# An antibody Fv against the H15 domain of Arabidopsis thaliana HMG-Y-related protein A

Target sequence: SLPPYPQMIMEAIESLNDKNGCNKTTIAKHIESTQQTLPPSHMTLLSYHLNQMKKTGQLIMVKNNYMKPD

Starting Fv: VH: QVQLVESGGGVVRPGRSLRLSCAASGFTFNSYMMNWVRQAPGKGLEWVAYILYGDNRKYYRDSVKGRFTISRDDSKNTLYLQMNSLRTEDTAVYYCARHGDGYSDDDDDELGMNVWGLGTTVTVSS VL: DIVMTQSPLSLSVTPGEPASISCRSSQSLVDDDGDDDLDWYLQKPGHSPQLLIYLISKRASGVPDRFSGSGSGTEYTLKISRVEAEDVGVYYCMQLKNKKITFGQGTKLEIK

Backbone model:
Amino acid sequence: SLPPYPQMIMEAIESLNDKNGCNKTTIAKHIESTQQTLPPSHMTLLSYHLNQMKKTGQLIMVKNNYMKPD
Amino acid sequence: QVQLVESGGGVVRPGRSLRLSCAASGFTFNSYMMNWVRQAPGKGLEWVAYILYGDNRKYYRDSVKGRFTISRDDSKNTLYLQMNSLRTEDTAVYYCARHGDGYSDDDDDELGMNVWGLGTTVTVSS
Amino acid sequence: DIVMTQSPLSLSVTPGEPASISCRSSQSLVDDDGDDDLDWYLQKPGHSPQLLIYLISKRASGVPDRFSGSGSGTEYTLKISRVEAEDVGVYYCMQLKNKKITFGQGTKLEIK
Repeated sequence: SLPPYPQMIMEAIESLNDKNGCNKTTIAKHIESTQQTLPPSHMTLLSYHLNQMKKTGQLIMVKNNYMKPD
Repeated sequence: QVQLVESGGGVVRPGRSLRLSCAASGFTFNSYMMNWVRQAPGKGLEWVAYILYGDNRKYYRDSVKGRFTISRDDSKNTLYLQMNSLRTEDTAVYYCARHGDGYSDDDDDELGMNVWGLGTTVTVSS
Repeated sequence: DIVMTQSPLSLSVTPGEPASISCRSSQSLVDDDGDDDLDWYLQKPGHSPQLLIYLISKRASGVPDRFSGSGSGTEYTLKISRVEAEDVGVYYCMQLKNKKITFGQGTKLEIK
């Protein structure tokens, strides 16, 4: 089964380990490469959870890249 | 059957404390952001606090910050609200609400506060 | 904090007629990545609130297609194309931005 989107997002950011963060497309591609099946609403859910995580302080966005806050 | 059941409400005098509980069943509690929302008699809805899953970050409306503490015990599938230094303006029905993640449930990709309890009544009066 | 102001605060509608409820935010709900979001909730008399619309325009499970949501920026609207008796209650808009949630003050819908 599919892990929760926040977990997949954090694993993508941590796995890619880019000091400048990761944009949405890069995170999406990582999730697509690590999961065998995705829901039809994948991009909508990804966008929603990235935004929610930003609004609740779990992530920050700098120049369209998402990263963990310091 | 996804369900939230609040308890711990009562009548207390100003300055006293109460602890509210919300028992969750029918879903994977530790994967969801959880909310307390209150409603004073005859008034509208007012968000009180939420707690995230995982690292358990917590946020509060300003009027309760420093007096109320939201917490969760994932091993007991229970959300809590510790309410200290209660004031008459804290009088309300307190609802527990689950913030949907759009995927974990088998029915829908719903987001927002998609599951609510029946509420527990807190009355603060002298 | 962002204040959500609903209009009207009360409306009385003949069954079968349309209704429209607006929600205005004191600041833009568009964040720095260009996205905005807003929910609508219905509280029927004697009941807990229930989710009606999420992501501005998406209907929750079981919500009839006579309900629709729209808007952007600071102005959002909930429309009911043909009001039915079961639609009676108080409607609330809700936003989450800057780590805090705020609700509108509510709009009471009654049947004439």

The site comprised target P6, L45, Y48, H49, N51, Q52, K54, K55 and T56 in helices, M61 and Y66 in strands, and L2, P4, P39, G57, Q58 and P69 in loops. Binder residues are marked VH or VL, and numbering runs sequentially along each chain rather than following an antibody scheme.

All structures and binding outcomes here were predicted by computation, and none came from an assay. Each trial was built on, and compared with, the best design so far, called the reference. The first reference was the starting Fv, which could not be placed reliably on the target.

## The loops around target Y48 to T56

Trial 1 changed Y to H at VH position 59, in CDR-H2, and was predicted to favor binding slightly. The Fv now took a defined position, with the histidine hydrogen bonding to the backbone of target T56. The smaller ring may have suited that backbone better, although the tyrosine had no dependable contacts for comparison. This design became the reference.

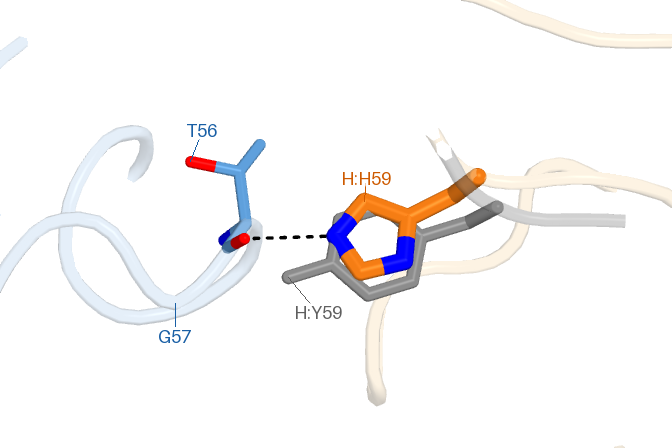
Y to H at VH position 59 beside target T56 and G57, with the old side chain gray, the new one orange and target residues blue. These views use one predicted model apiece and draw its polar contacts as dashes; the description keeps to bonds found in a majority of the models.

Trial 2 changed D to W at VL position 37 (CDR-L1) and L to I at VL position 55 (CDR-L2). The takeaway was that predicted binding deteriorated. The aspartate had grazed target Y48 and K55, and the leucine had rested against target Y48. The variant had no reliable placement. A bulky indole or an earlier-branching side chain may have fitted poorly beside that tyrosine, but the edits were not separated.

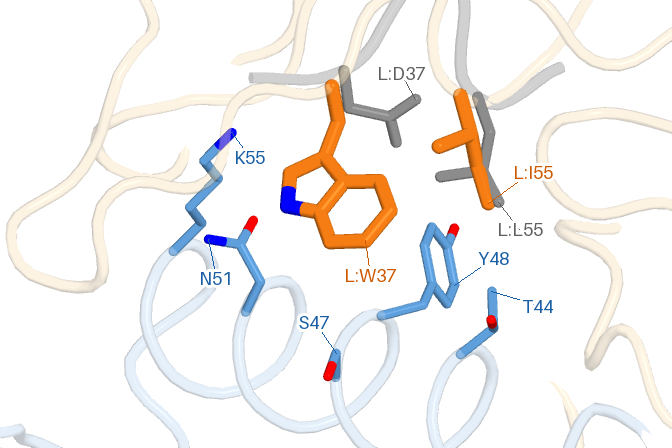
D to W at VL position 37 and L to I at VL position 55, with target T44, S47, Y48, N51 and K55.

In trial 3, what M to R at VH position 33 (CDR-H1) did to predicted binding was reduce it. The methionine had only brushed target Q52, and with arginine the placement became uncertain. Losing so faint a contact did not explain the result.

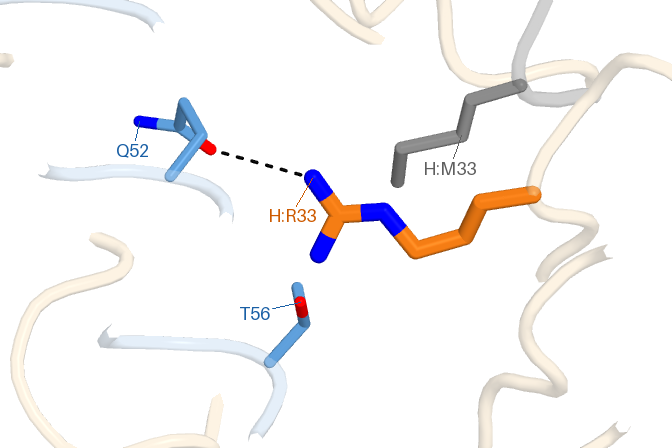
M to R at VH position 33, with target Q52 and T56.

Trial 4 combined L to M at VH position 111 (CDR-H3), D to Q at VL position 33 (CDR-L1) and K to E at VL position 99 (CDR-L3), and was predicted to disfavor binding. VH L111 had lain against target L45 and Y48. VL D33 had formed a salt bridge with target K54 and touched target M61, while VL K99 had made a backbone-to-backbone hydrogen bond with target K55 and touched target T56. No trustworthy complex emerged afterward. Neutral glutamine cannot keep a salt bridge, which was one plausible cause among the edits.

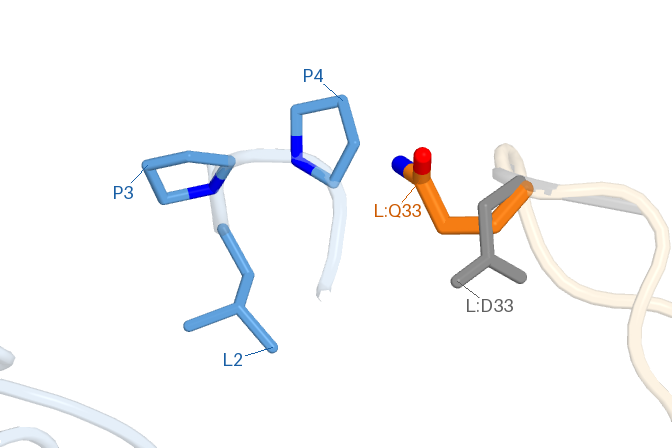
D to Q at VL position 33, with the old binder overlaid on the new pose and target L2, P3 and P4 drawn.

Trial 5 changed D to N at VH position 105 (CDR-H3), along with D to H at VL position 31 and D to Y at VL position 32 (CDR-L1). The upshot was that modelled binding deteriorated. VH D105 had hydrogen bonded to target S1, and both VL aspartates had formed salt bridges with target K54. The variant found no settled position, perhaps because it offered that lysine less negative charge. The trial 1 design remained the reference.

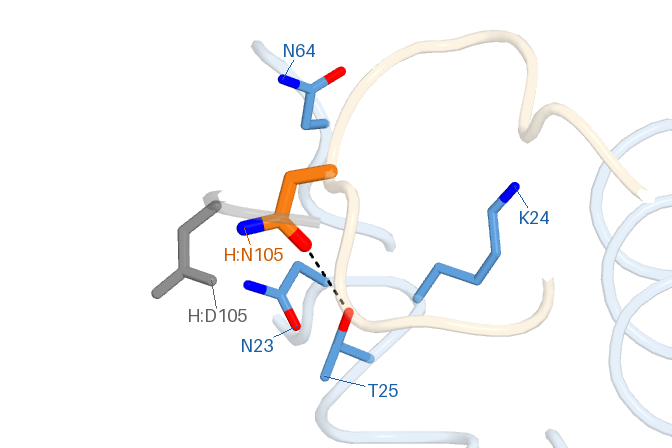
D to N at VH position 105, with the old binder overlaid on the new pose and target N23, K24, T25 and N64 drawn.

## CDR-H3 and its neighbors

In trial 6, L to H at VH position 111 did essentially nothing to predicted binding. The leucine's nonpolar contact with target L45 and Y48 gave way to a hydrogen bond and contact with target Q52, and the Fv shifted. VH Y50 replaced VH H59 as partner to the target T56 backbone, and VH Y53 moved from target P6 to Q58. Gains and losses apparently balanced, and the edit was not kept.

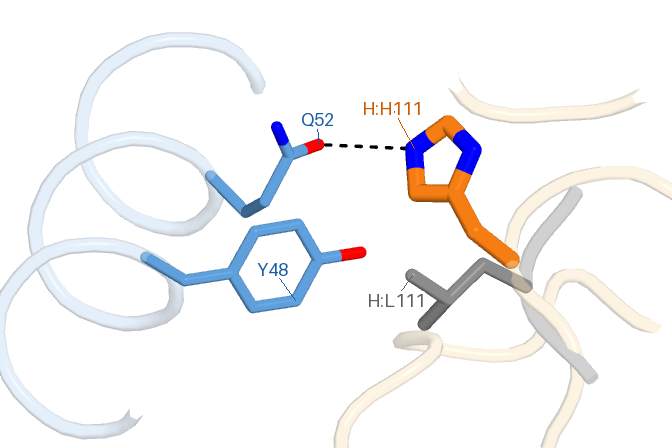
L to H at VH position 111, with the old binder overlaid on the new pose and target Y48 and Q52 drawn.

Trial 7 paired M to R at VH position 33 with D to N at VH position 101 (CDR-H3), and was predicted to favor binding. The arginine hydrogen bonded to target Q52, which methionine had hardly reached. VH N101 kept the backbone hydrogen bond to target H49 and also settled against that residue, while VH H99 gained a hydrogen bond to target Y48. The same arginine alone had fared worse, so removing the charge at VH position 101 may have let it be accommodated. The asparagine was never tried alone. Both edits entered the reference.

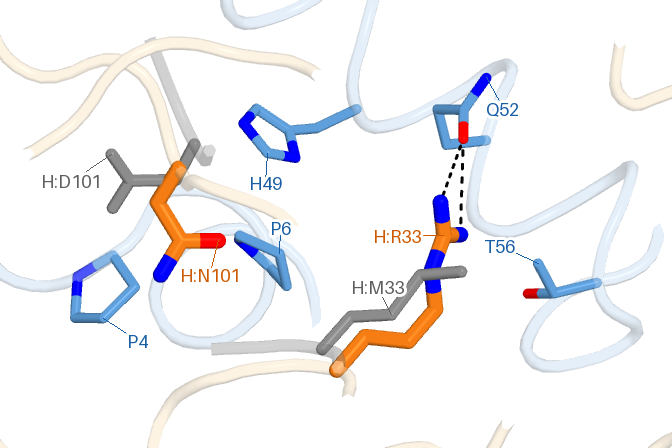
D to N at VH position 101 and M to R at VH position 33, with target P4, P6, H49, Q52 and T56.

Trial 8 changed Y to I at VH position 103 (CDR-H3), D to Y at VL position 32 and D to I at VL position 37. The takeaway was that computed binding held steady. Contact at VH position 103 moved from target L2, P3 and P4 to P4 and Y5. VL Y32 lay against target M61 and hydrogen bonded to its backbone, replacing a by now marginal contact with target K54. VL I37 fitted against target Y48, N51 and Q52. Contacts elsewhere were both gained and lost, with no net benefit, and the reference stood.

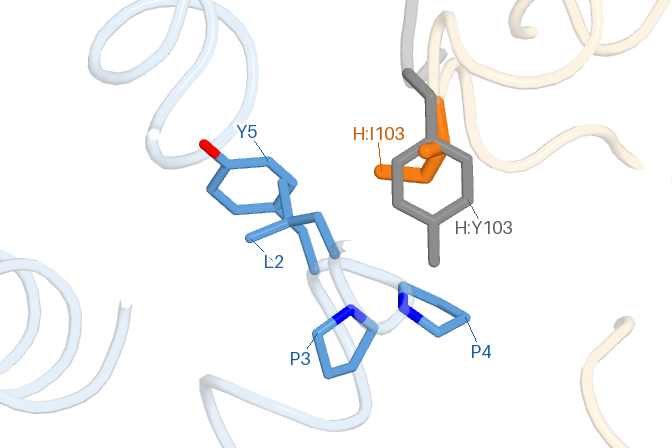
Y to I at VH position 103, with target L2, P3, P4 and Y5.

In trial 9, Y to F at VH position 103 made essentially no difference to predicted binding. The ring slid from target L2, P3 and P4 to P3, P4 and Y5, suggesting that this largely nonpolar stretch had little need of the hydroxyl. The tyrosine was retained.

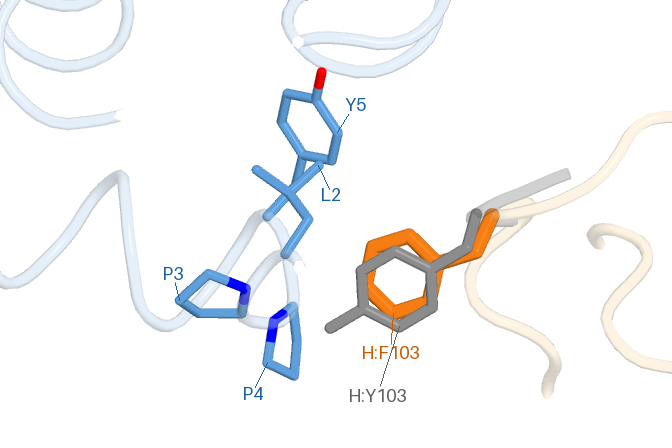
Y to F at VH position 103, with target L2, P3, P4 and Y5.

Trial 10, S to D at VH position 104 in CDR-H3, had a neutral influence on predicted binding. Neither residue engaged the target consistently. Neighboring VH Y103 gained contact with target Y5, including a hydrogen bond to its backbone, but this brought no evident advantage and the edit was dropped.

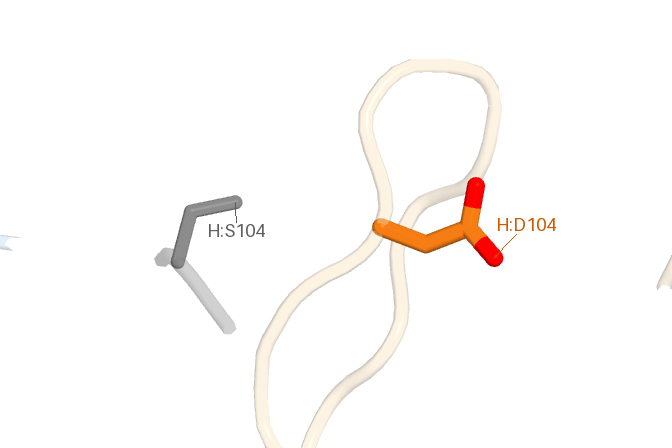
S to D at VH position 104, with the old binder overlaid on the new pose and no target residue near enough to draw.

## CDR-H2, CDR-L3 and the flanks of CDR-H3

For trial 11, L to N at VH position 52 in CDR-H2, the takeaway was that predicted binding deteriorated sharply. The leucine had nestled against target T56 and Q58, and with asparagine the Fv could no longer be placed with confidence. The side chains are similar in shape, so the loss of nonpolar surface was the likely cause. The leucine stayed.

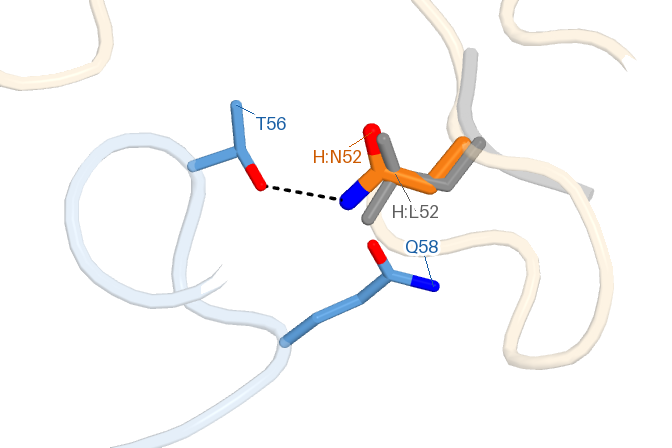
L to N at VH position 52, with target T56 and Q58.

Trial 12 changed Y to I at VH position 53 (CDR-H2), H to M at VH position 99 (CDR-H3) and K to E at VL position 97 (CDR-L3). What this did to predicted binding was improve it greatly. VH I53 gave up the tyrosine's hydrogen bond to the target Q7 backbone but covered target P4 as well as P6. VH M99 lost the hydrogen bond to target Y48 and made no lasting contact. VL E97 lay along target K55 and formed a salt bridge with it, where the lysine had found no steady partner. Matching an acid to a lysine and an aliphatic group to prolines could both have helped, but no edit was isolated. All three were carried forward.

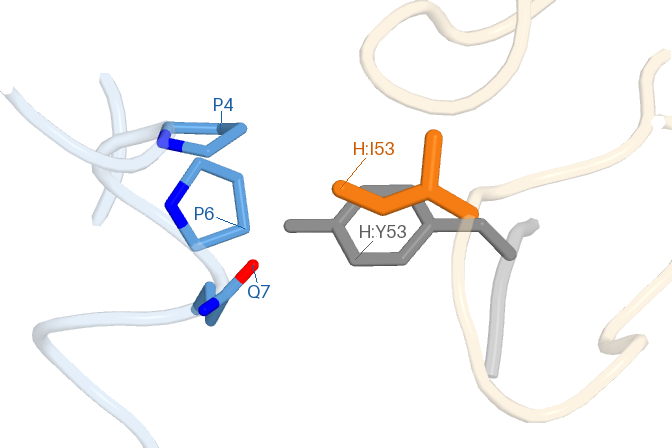
Y to I at VH position 53, with target P4, P6 and Q7.

Trial 13, E to S at VH position 110 in CDR-H3, was predicted to favor binding. Neither residue held a steady contact with the target, so the contacts did not explain the gain. Less charge repulsion within this very acidic loop was one possibility. The variant became the reference.

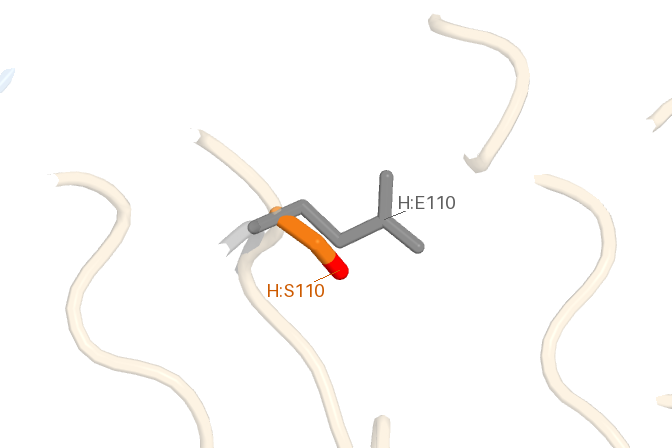
E to S at VH position 110, with no target residue near enough to draw.

## The loops around target K54 to Y66

Trial 14 changed S to I at VH position 31 (CDR-H1), R to F at VH position 57 (CDR-H2) and D to T at VL position 31. In sum, modelled binding held steady. VH I31 made fuller contact with target P4, and VH F57 kept target Q58 but lost G57. VL T31 surrendered the salt bridge to target K54, while VL D33 gained one to target K24. These exchanges may have cancelled out, and the reference was unchanged.

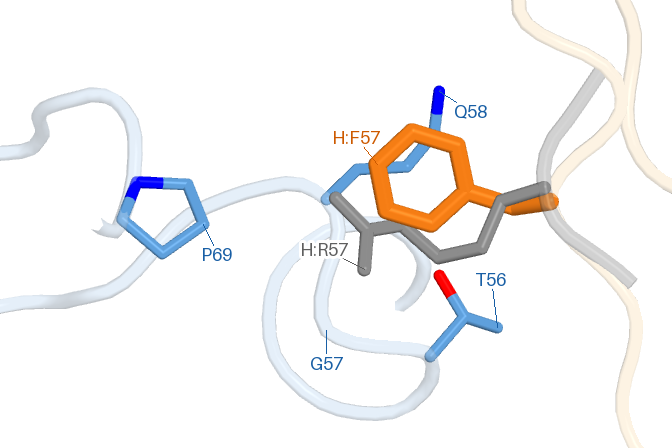
R to F at VH position 57, with target T56, G57, Q58 and P69.

Trial 15 changed D to H at VH position 55 (CDR-H2), S to K at VH position 104 and K to E at VL position 99. Its effect on predicted binding was to reduce it. VH position 55 lost a glancing contact with target Q58, and VH position 104 remained unengaged. VL E99 preserved the backbone hydrogen bond with target K55 and the contact with target T56, and VH Y103 shifted from target L2 toward P3 and Y5. These small changes did not account for the decline, and none of the edits was kept.

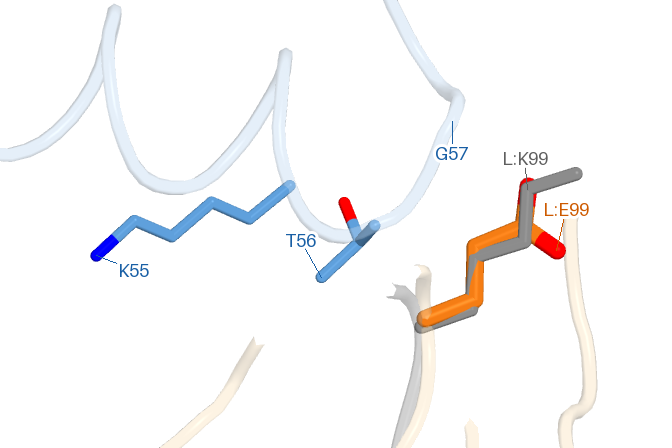
K to E at VL position 99, with target K55, T56 and G57.

Trial 16, D to Y at VL position 33 in CDR-L1, was predicted to disfavor binding. The aspartate had made a salt bridge with target K54, a hydrogen bond to target Y66 and contact with target M61. The tyrosine leaned on target K24, M61 and N64 but made neither polar interaction, and VL E97 no longer lay along target K55. Aromatic bulk appeared to be a poor substitute for a well-placed carboxylate, and the edit was discarded.

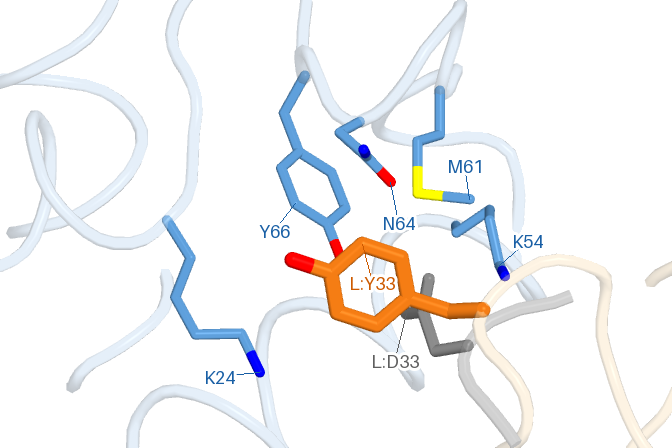
D to Y at VL position 33, with target K24, K54, M61, N64 and Y66.

## The whole interface

The best design overall came from trial 13. It carried VH R33, I53, H59, M99, N101 and S110 with VL E97, had a confidently modelled interface, and was predicted to bind far better than the start.

Final Fv: VH: QVQLVESGGGVVRPGRSLRLSCAASGFTFNSYRMNWVRQAPGKGLEWVAYILIGDNRKHYRDSVKGRFTISRDDSKNTLYLQMNSLRTEDTAVYYCARMGNGYSDDDDDSLGMNVWGLGTTVTVSS VL: DIVMTQSPLSLSVTPGEPASISCRSSQSLVDDDGDDDLDWYLQKPGHSPQLLIYLISKRASGVPDRFSGSGSGTEYTLKISRVEAEDVGVYYCMQLENKKITFGQGTKLEIK

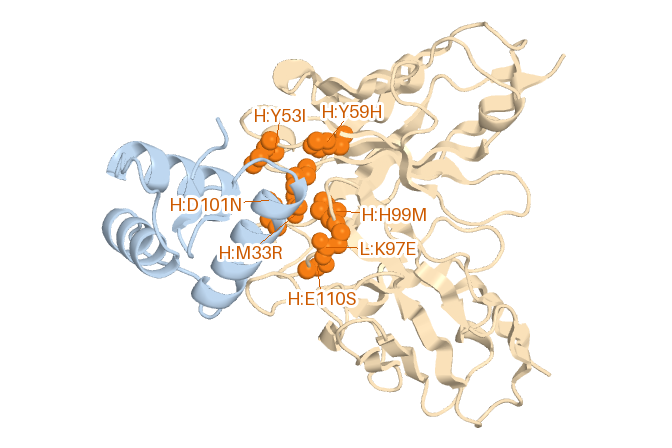
The final complex, with the target pale blue, the binder pale orange and side chains that differ from the start as orange spheres.

The predictions favored acidic VL side chains facing the target's lysines: VL D31 and D33 at target K54, and VL E97 at target K55. VL D33 had the most direct support, whereas VL D31 was replaced without net cost in one combination.

They also favored nonpolar surface from VH, most clearly VH L52 against target T56 and Q58. VH I53 covered target P4 and P6, VH Y103 met target L2 and P39, and VH L111 joined VL L55 at target Y48, although VH positions 103 and 111 tolerated some substitution. Hydrogen bonds completed the interface, from VH H59 to the target T56 backbone, from VH R33 to target Q52, and from the backbones of VH N101 and VL K99 to target H49 and K55, respectively. Away from direct contact, serine was preferred to glutamate at VH position 110.

The predictions argued against a polar amide at VH position 52, against giving up the acid at VL position 33, and against arginine at VH position 33 while VH position 101 was still aspartate.